# Nanobody mutations at the edge of a BFN domain

The nanobody covers a surface made mostly of β-strands, with nonpolar side chains bordered by glutamates and the target's N-terminus alongside. The target is a bacterial BFN domain-containing protein. All structures and binding effects described here are computed, and none has been measured.

Target sequence: MGLSPVTFYDLRYDQNNRSPIIFLKDTQSDRFLPVWIGEAEAISIEIASRGETPPRPLTHDLMKRILDNAGIRLVSVIIDRLVGSVYYATLVLEVGERTVEVDCRPSDGVALALREKAQIFVSDELMYNIKFVEMSPAEGMALEEADEPEATRYRTIDFKQFLKGVKPSDFKEG

Starting nanobody: EVQLVESGGGVVQPGGSLRLSCVASRIIDSATVMAWYRQTPGNQRDWLATIIARTFTKYADSVKGRFTVSRDNAKNTVYLQMNSLRPEDTALYYCRDEIDGYWGQGTLVTVSS

Here is the predicted structure of the unmutated complex.
């Protein structure tokens, strides 16, 4: 089981789990890996995906500055396993002639990879052994599992739309 | 585009060793991800090993401990050191650029008594 190159595809909000979700697309197939992440990491990924630099460096911007100023290159991010509900990832760093591996969350790895333009990989085990449930056609697609009579669909909206979705009923009462 | 040329295949006795080479037509740097595969007749290509950067490596369980992948960026070359060879290692061996999907032509390894 090797590694599949992926790209950041989309950042959405999963209404059922009430959590941001990123989708990583296999560049060599039509498969996706969904990863549920925290809101702060989602905002960081959103900013990086637009290619914007905030007036003050946020956490992942600071991490990038530290790496750059210390002469450390982020070569790749590997998302290699799921234990329980927790995804594990590795930063592959180059420090001079040494290769250094650093454990990380996928969310932090993706946030850094977008800023560093580093390649993201997902283990083939995750891409082909983990069942994916995807969004609807105009809003996305559901990925189906062979064992399920009907696909389980995630109810998601665009993350930027989620951040803007303040209703009158959301304002404070009493 | 990348052209990949494997070499070093041949006939060897069980328990023997071979080192395969894969020379690339362009510069190999730390961002280049190279892998080794093998294929027996009538079967799909099986992944064996991947190398990222200088020393980040992953191996298939079937070859772990016996095969070692390495690279020499100055020579644009990736190596597969194969030790403790077995008859079931007989196959056509390929290197691949995992980002761009380019394959070499293959080099034949035959392990027989």
């Amino acid at each position: 089981m090797g590694l599949s190159p992926v790209t950041f595809y989309d950042l959405r909000y999963d209404q059922n789990n009430r959590s941001p979700i990123i989708f990583l697309k296999d560049t060599q197939s039509d498969r996706f890996l969904p990863v549920w992440i925290g809101e702060a990491e989602a905002i960081s990924i959103e900013i990086a995906s637009r290619g914007e630099t905030p007036p003050r460096p946020l956490t992942h911007d600071l991490m990038k500055r530290i790496l750059d100023n210390a002469g450390i290159r982020l070569v790749s991010v590997i998302i290699d396993r799921l234990v329980g509900s927790v995804y594990y990832a590795t930063l592959v760093l180059e420090v001079g002639e040494r290769t250094v591996e650093v454990d990380c969350r996928p969310s932090d790895g993706v946030a850094l990879a977008l800023r560093e333009k580093a390649q993201i990989f997902v283990s083939d085990e995750l891409m082909y052994n983990i069942k994916f449930v995807e969004m609807s056609p105009a809003e996305g697609m559901a990925l189906e599992e062979a064992d399920e009579p009907e696909a389980t669909r995630y109810r998601t909206i665009d993350f930027k739309q989620f951040l803007k979705g303040v209703k009158p009923s959301d304002f404070k009462e009493g | 585009e990348v052209q990949l040329v494997e070499s070093g295949g041949g006939v060897v006795q069980p328990g023997g060793s071979l080192r395969l080479s894969c020379v690339a037509s362009r510069i190999i740097d730390s961002a280049t991800v190279m892998a080794w595969y093998r294929q027996t007749p009538g079967n799909q290509r099986d992944w064996l090993a991947t190398i990222i950067a200088r020393t980040f490596t992953k191996y298939a369980d079937s070859v772990k401990g016996r095969f070692t992948v390495s690279r020499d960026n100055a020579k644009n070359t990736v190596y597969l050191q194969m030790n403790s060879l077995r008859p079931e290692d007989t196959a056509l061996y390929y290197c691949r650029d995992e980002i761009d999907g380019y394959w070499g032509q293959g080099t034949l390894v035959t392990v027989s008594s």

At the start, the binder's CDR2 loop hydrogen-bonds to the strand carrying target Thr99, CDR1 reaches target Glu94, and all three CDR loops meet target Phe121. Mutations are always in the binder. Each variant is compared with the baseline, the best design so far.

## The Phe121 patch and the neighboring strands

The first variant has tyrosine in place of Lys58 and valine in place of Ile99, and its predicted binding is sharply reduced. In the baseline, Lys58 of CDR2 rests on target Leu3, and Ile99 of CDR3 on target Gln119 and Phe121. The variant has no reliable docking position, so losing charge and nonpolar reach is only a possible explanation. Neither mutation is kept.

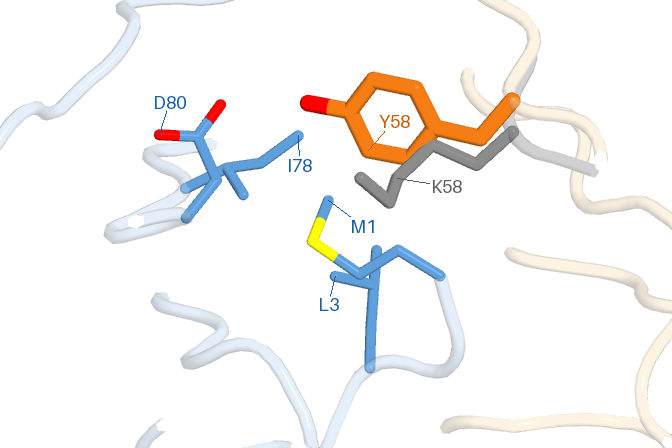
Tyrosine (orange) in place of Lys58 (gray), with target Met1, Leu3, Ile78 and Asp80 in blue. Here and below, any dashes link polar atoms that lie close in one sampled model; the text counts only contacts that most of the models share.

With valine in place of Thr55 and tyrosine in place of Arg96, the nanobody scores far below the baseline. Thr55 in CDR2 hydrogen-bonds to target Thr99 through both backbone and side chain, while Arg96 in CDR3 grazes target Gln28. Valine lacks threonine's hydroxyl, which may matter, but the new interface is too uncertain to read.

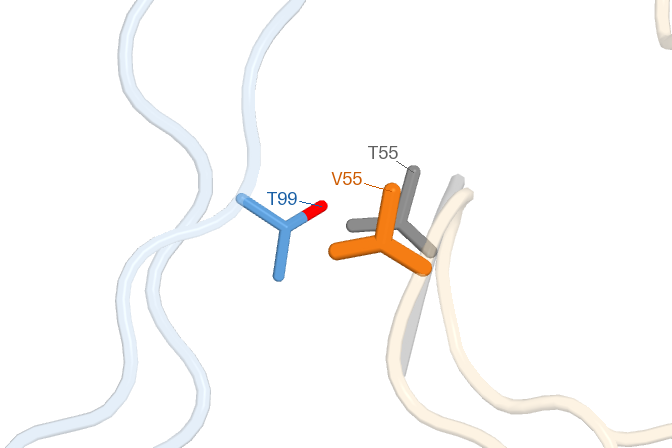
Valine in place of Thr55, beside target Thr99.

Isoleucine in place of Ser30, together with serine in place of Phe56, is predicted to destabilize the complex greatly. Ser30 in CDR1 hydrogen-bonds to target Glu94, and Phe56 in CDR2 lies against target Ile78, Val92 and Glu101. No dependable pose remains, plausibly because a polar site loses its hydroxyl and a largely nonpolar site loses its ring.

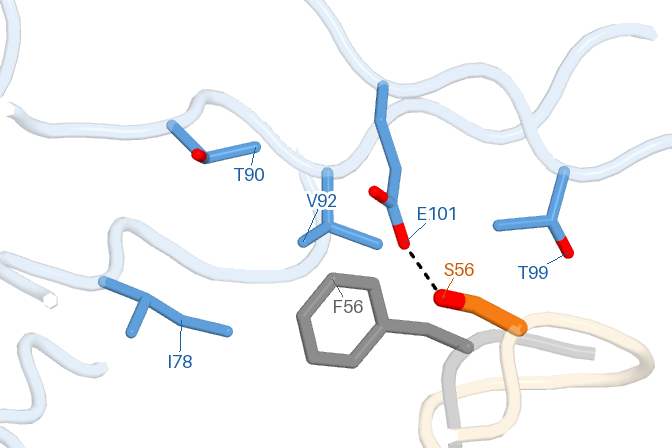
Serine in place of Phe56, near target Ile78, Val92 and Glu101.

Next come aspartate in place of Val33 and valine in place of Ala53, and predicted binding is much reduced. Val33 in CDR1 contacts target Phe121, and Ala53 in CDR2 contacts target Val75. The variant cannot be placed with confidence. A carboxylate against an aromatic ring could be costly, as could branching where only a methyl sat.

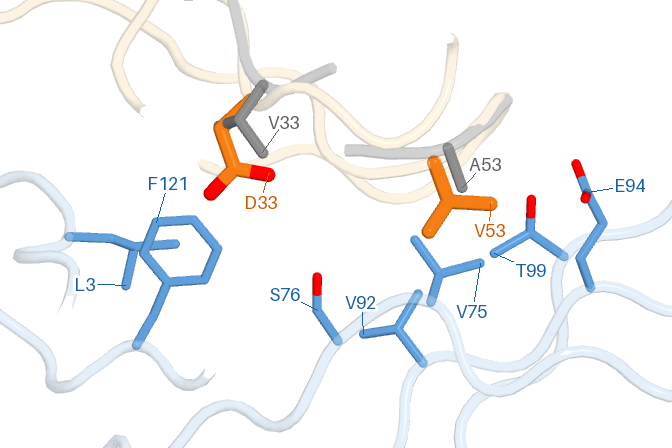
Valine in place of Ala53 and aspartate in place of Val33, overlaid on the baseline pose near target Val75 and Phe121.

A variant with aspartate in place of Arg54 and histidine in place of Thr55 scores far below the baseline. Arg54 lies along target Glu97 and hydrogen-bonds to its backbone, and both binder residues bond to target Thr99. Aspartate might be repelled by the glutamate, though no trustworthy structure confirms this.

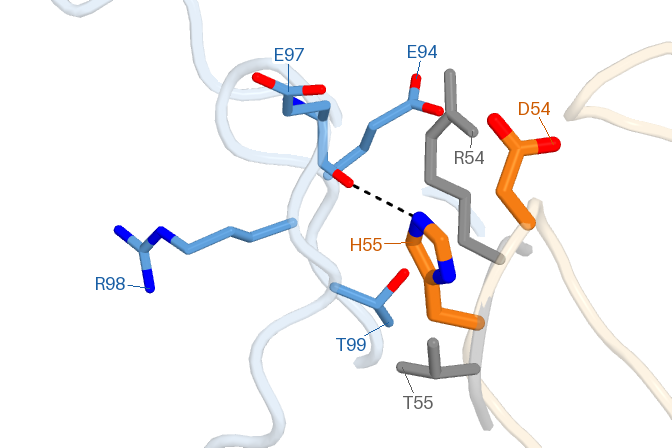
Aspartate in place of Arg54 and histidine in place of Thr55, with target Glu94, Glu97, Arg98 and Thr99.

Glutamate in place of Ala53 and tyrosine in place of Phe56 strongly reduce predicted binding. The original side chains cover target Val75, Ile78 and Val92. Both replacements add size and polarity over this hydrophobic patch, perhaps explaining why the variant finds no clear binding mode.

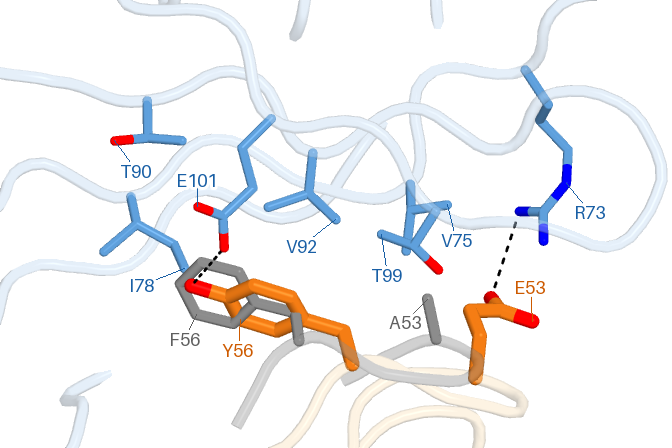
Glutamate in place of Ala53 and tyrosine in place of Phe56, near target Val75, Ile78 and Val92.

Pairing aspartate in place of Ser30 with tyrosine in place of Phe56 is predicted to destabilize the complex severely. The geometry is unresolved, but aspartate would put an acid where serine bonds to target Glu94, and tyrosine would add a hydroxyl near target Ile78 and Val92. The starting design is still the baseline.

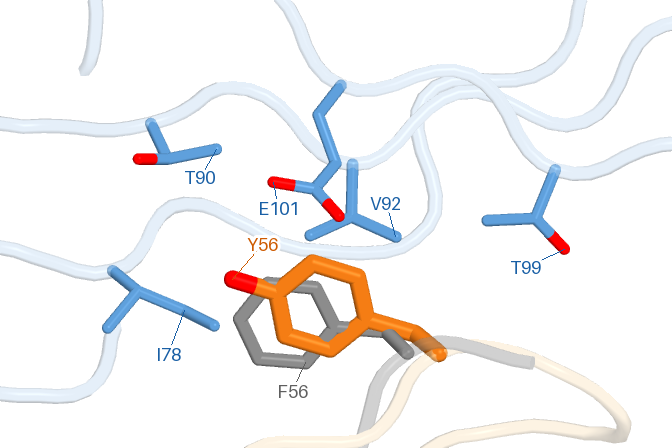
Tyrosine in place of Phe56, among target Ile78, Thr90, Val92 and Glu101.

## CDR3 beside Phe121

With serine in place of Arg96 and leucine in place of Ile99, predicted binding is improved. Ser96 makes no lasting contact where arginine brushed target Gln28. Leu99 stays on target Phe121 and trades target Gln119 for Pro5, a more nonpolar partner.

Elsewhere, salt bridges form from binder Asp29 to target Arg73 and from binder Lys58 to target Glu125. Binder Glu98 gives up its backbone hydrogen bond to target Gln28 and settles against target Met1. This suggests that the nanobody reseats itself, though neither mutation can take sole credit. Both enter the baseline.

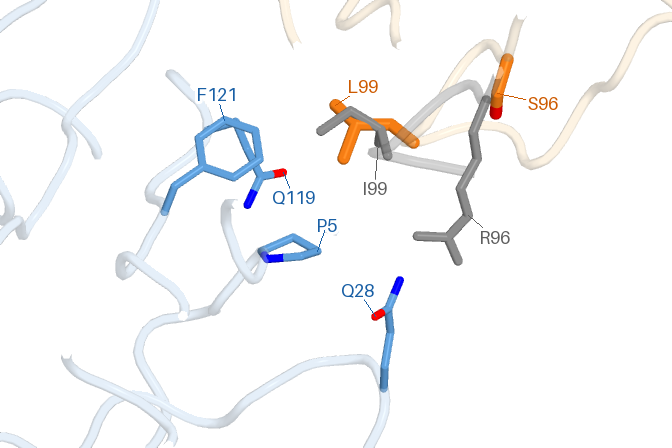
Leucine in place of Ile99 and serine in place of Arg96, with target Pro5, Gln28, Gln119 and Phe121.

## CDR1 and CDR2 along the strands

Leucine in place of Ala31 plus lysine in place of Arg54 scores far below the new baseline. Ala31 in CDR1 only skims target Arg73 and Val75, while Arg54 now also forms a salt bridge with target Glu97. The variant's placement is uncertain. Since lysine keeps the charge, the loss may reflect arginine's hydrogen-bonding geometry or leucine's bulk.

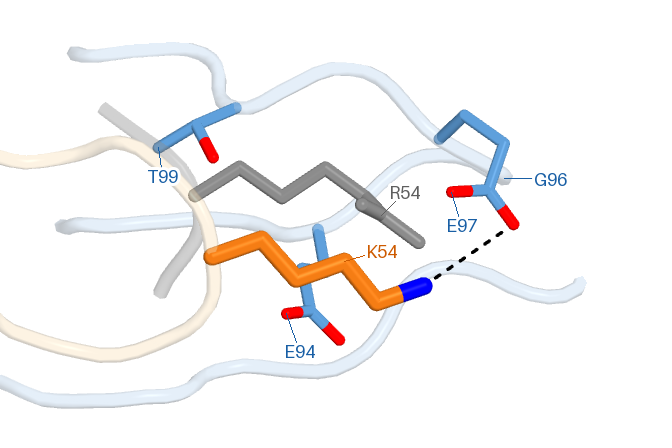
Lysine in place of Arg54, near target Glu94, Gly96, Glu97 and Thr99.

For phenylalanine in place of Ile52 and tyrosine in place of Phe56, predicted binding is greatly reduced. Ile52 sits against target Phe121, where a larger ring might not fit, but no convincing complex emerges. Tyr56 has now fared poorly with three different partners, which casts suspicion on it without isolating it.

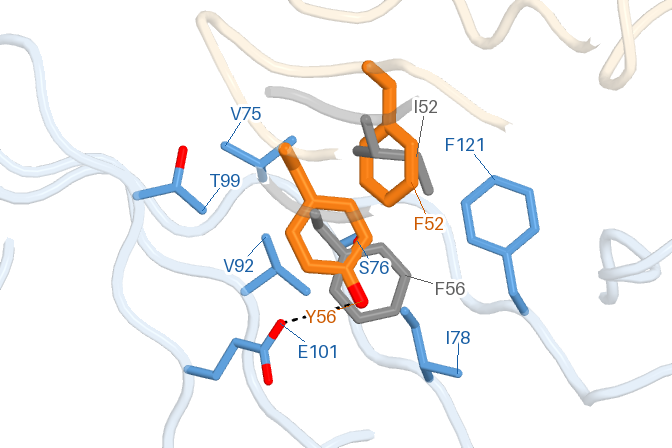
Phenylalanine in place of Ile52 and tyrosine in place of Phe56, with target Ile78, Val92 and Phe121.

Isoleucine in place of Arg54 and histidine in place of Phe56 are predicted to destabilize the complex substantially. Isoleucine cannot form the salt bridge to target Glu97, and histidine offers target Ile78 and Val92 a smaller, more polar ring. Either could account for the lack of a settled pose.

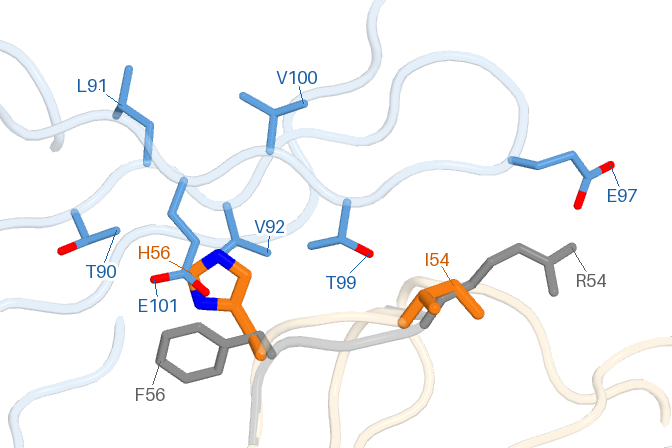
Isoleucine in place of Arg54 and histidine in place of Phe56, overlaid on the baseline pose near target Val92, Glu97 and Glu101.

The variant carrying serine in place of Ala53 and glycine in place of Phe56 scores far below the baseline. Its contacts cannot be assigned. Serine would bring a hydroxyl to target Val75, while glycine removes the ring from target Ile78 and Val92 and may loosen the loop.

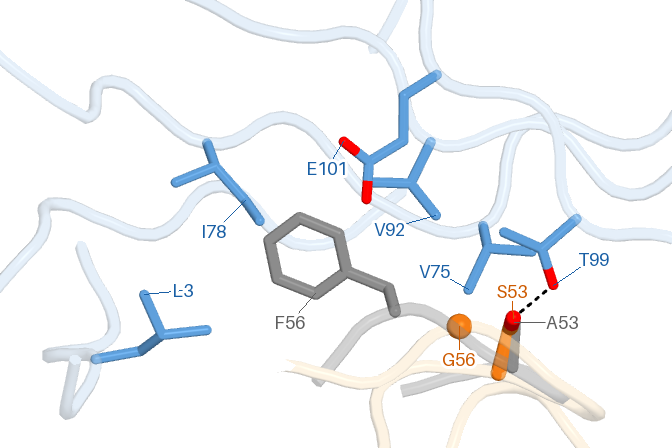
Serine in place of Ala53 and glycine in place of Phe56, beside target Val75, Ile78 and Val92.

With glycine in place of Asp29 and leucine in place of Ala53, predicted binding is steeply reduced. Glycine cannot keep the salt bridge to target Arg73, and leucine may crowd target Val75 despite being nonpolar. Both are inferences, as the variant docks unreliably.

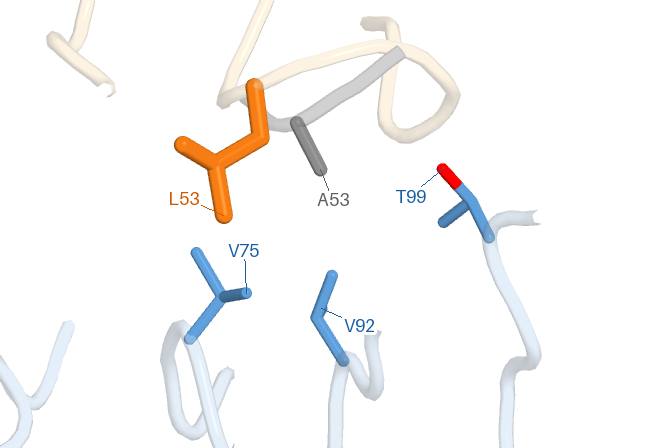
Leucine in place of Ala53, overlaid on the baseline pose with target Val75, Val92 and Thr99.

Arginine in place of Thr50, combined with valine in place of Phe56, is predicted to destabilize the complex greatly. Thr50 in CDR2 lightly contacts target Met1, where a long, charged side chain may lack room. Valine probably covers less of target Ile78 and Val92 than the ring does. The resulting interface is undefined.

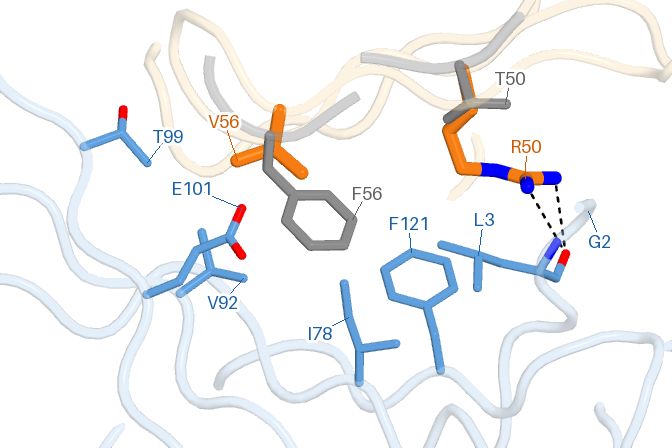
Arginine in place of Thr50 and valine in place of Phe56, with target Gly2, Leu3, Ile78 and Val92.

Glycine in place of Ser30 and lysine in place of Ala53 leave the nanobody scoring far below the baseline. No credible arrangement is found. Glycine lacks the hydroxyl that suits target Glu94, and lysine, like every replacement tried for Ala53, needs more space beside target Val75.

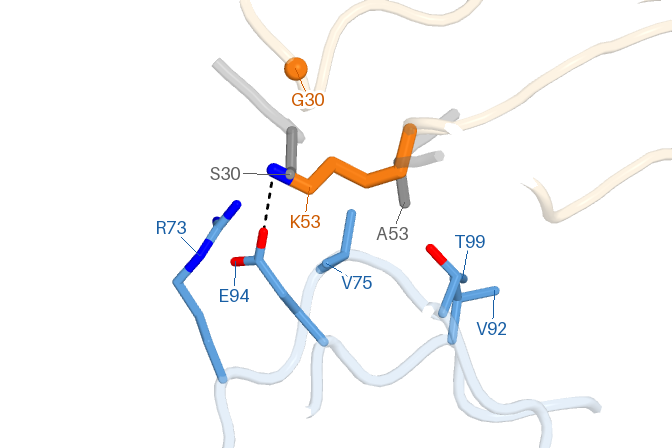
Glycine in place of Ser30 and lysine in place of Ala53, near target Arg73, Val75 and Glu94.

## The target's N-terminus and acidic rim

A variant with leucine in place of Ile28 and aspartate in place of Glu98 scores above the baseline. Position 28 in CDR1 has no persistent target contact before or after. Asp98 in CDR3 stays against target Met1 and adds a hydrogen bond to its backbone. The shorter acid may fit the chain's end better, although an indirect contribution from Leu28 is possible. Both mutations are carried forward.

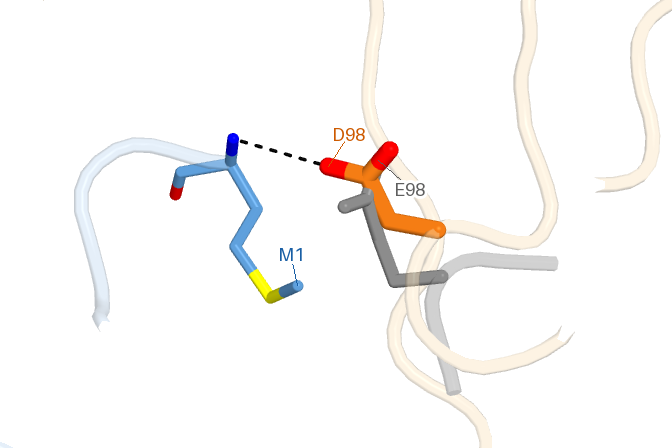
Aspartate in place of Glu98, beside target Met1.

Arginine in place of Ser30 and glycine in place of Asp98 sharply reduce predicted binding. Glycine removes the side chain that engages target Met1. Arginine could in principle pair with target Glu94, but may be too long for serine's position. With no reliable pose, the cause remains open.

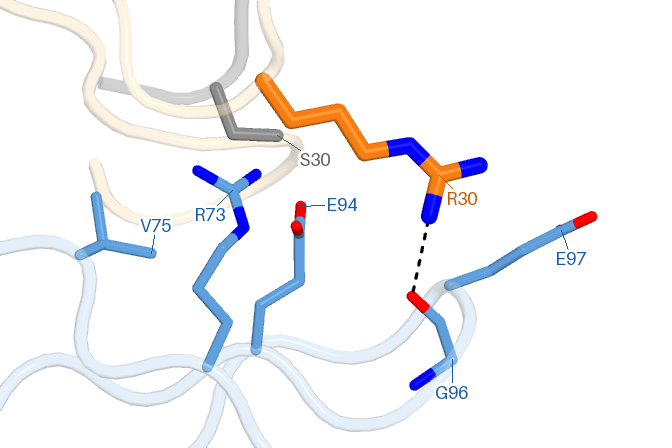
Arginine in place of Ser30, near target Arg73, Glu94 and Glu97.

With histidine in place of Arg54 and valine in place of Leu99, the complex is predicted to be strongly destabilized. His54 keeps the contacts with target Glu97 and Thr99 and adds a hydrogen bond to target Glu94, so its contacts do not explain the drop. Val99 retains target Phe121 but loses Met1 and Pro5, and the salt bridge from binder Lys58 to target Glu125 disappears. Valine's shorter reach is a plausible cause, though it is not tested alone. Neither mutation is kept.

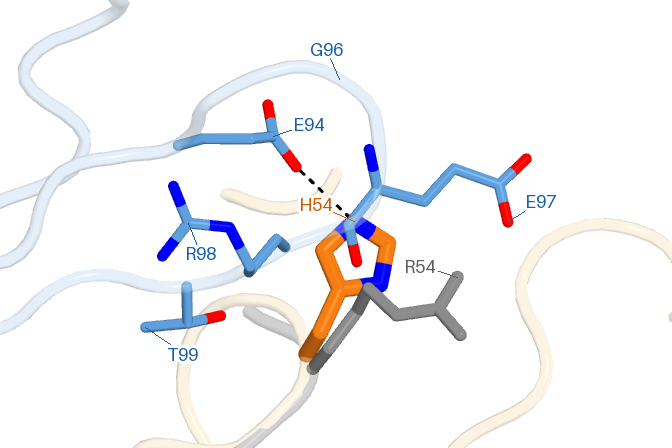
Histidine in place of Arg54, with target Glu94, Glu97 and Thr99.

## The whole interface

The best design carries Leu28, Ser96, Asp98 and Leu99. It scores far above the starting nanobody, and its interface is predicted with confidence.

Final nanobody: EVQLVESGGGVVQPGGSLRLSCVASRILDSATVMAWYRQTPGNQRDWLATIIARTFTKYADSVKGRFTVSRDNAKNTVYLQMNSLRPEDTALYYCSDDLDGYWGQGTLVTVSS

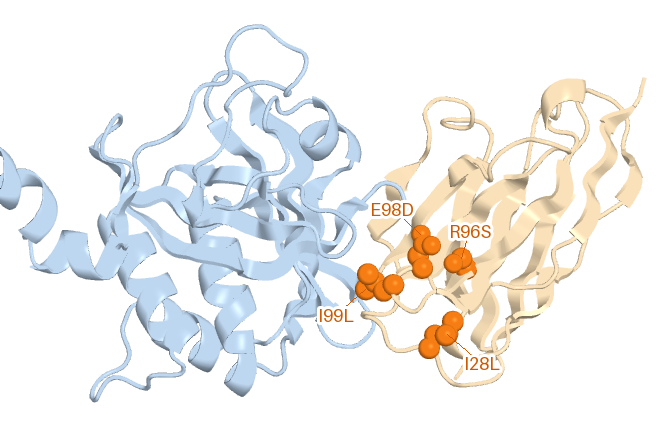
The final complex, with the target pale blue, the binder pale orange and side chains that differ from the start as orange spheres.

The predictions favor a nonpolar center: binder Phe56 on target Ile78 and Val92, binder Val33 and Ile52 on target Phe121, and a leucine at binder position 99 spanning target Met1, Pro5 and Phe121. Binder Ala53 stays small, now against target Thr99, to which the backbones of binder Arg54 and Thr55 hydrogen-bond.

Around that center, they favor matched polar partners: binder Asp29 for target Arg73, Ser30 for target Glu94, Arg54 for target Glu97, and Lys58 for target Glu125. A short acid at binder position 98 joins binder Tyr37, Trp47 and Thr50 in hydrogen-bonding to the backbone of target Met1.

They disfavor variants that replace the binder's Phe56, Arg54 or Ser30, enlarge its Ala53, or shorten its residue 99 to valine. Because all mutations come in pairs, these preferences rest on recurring patterns rather than isolated effects.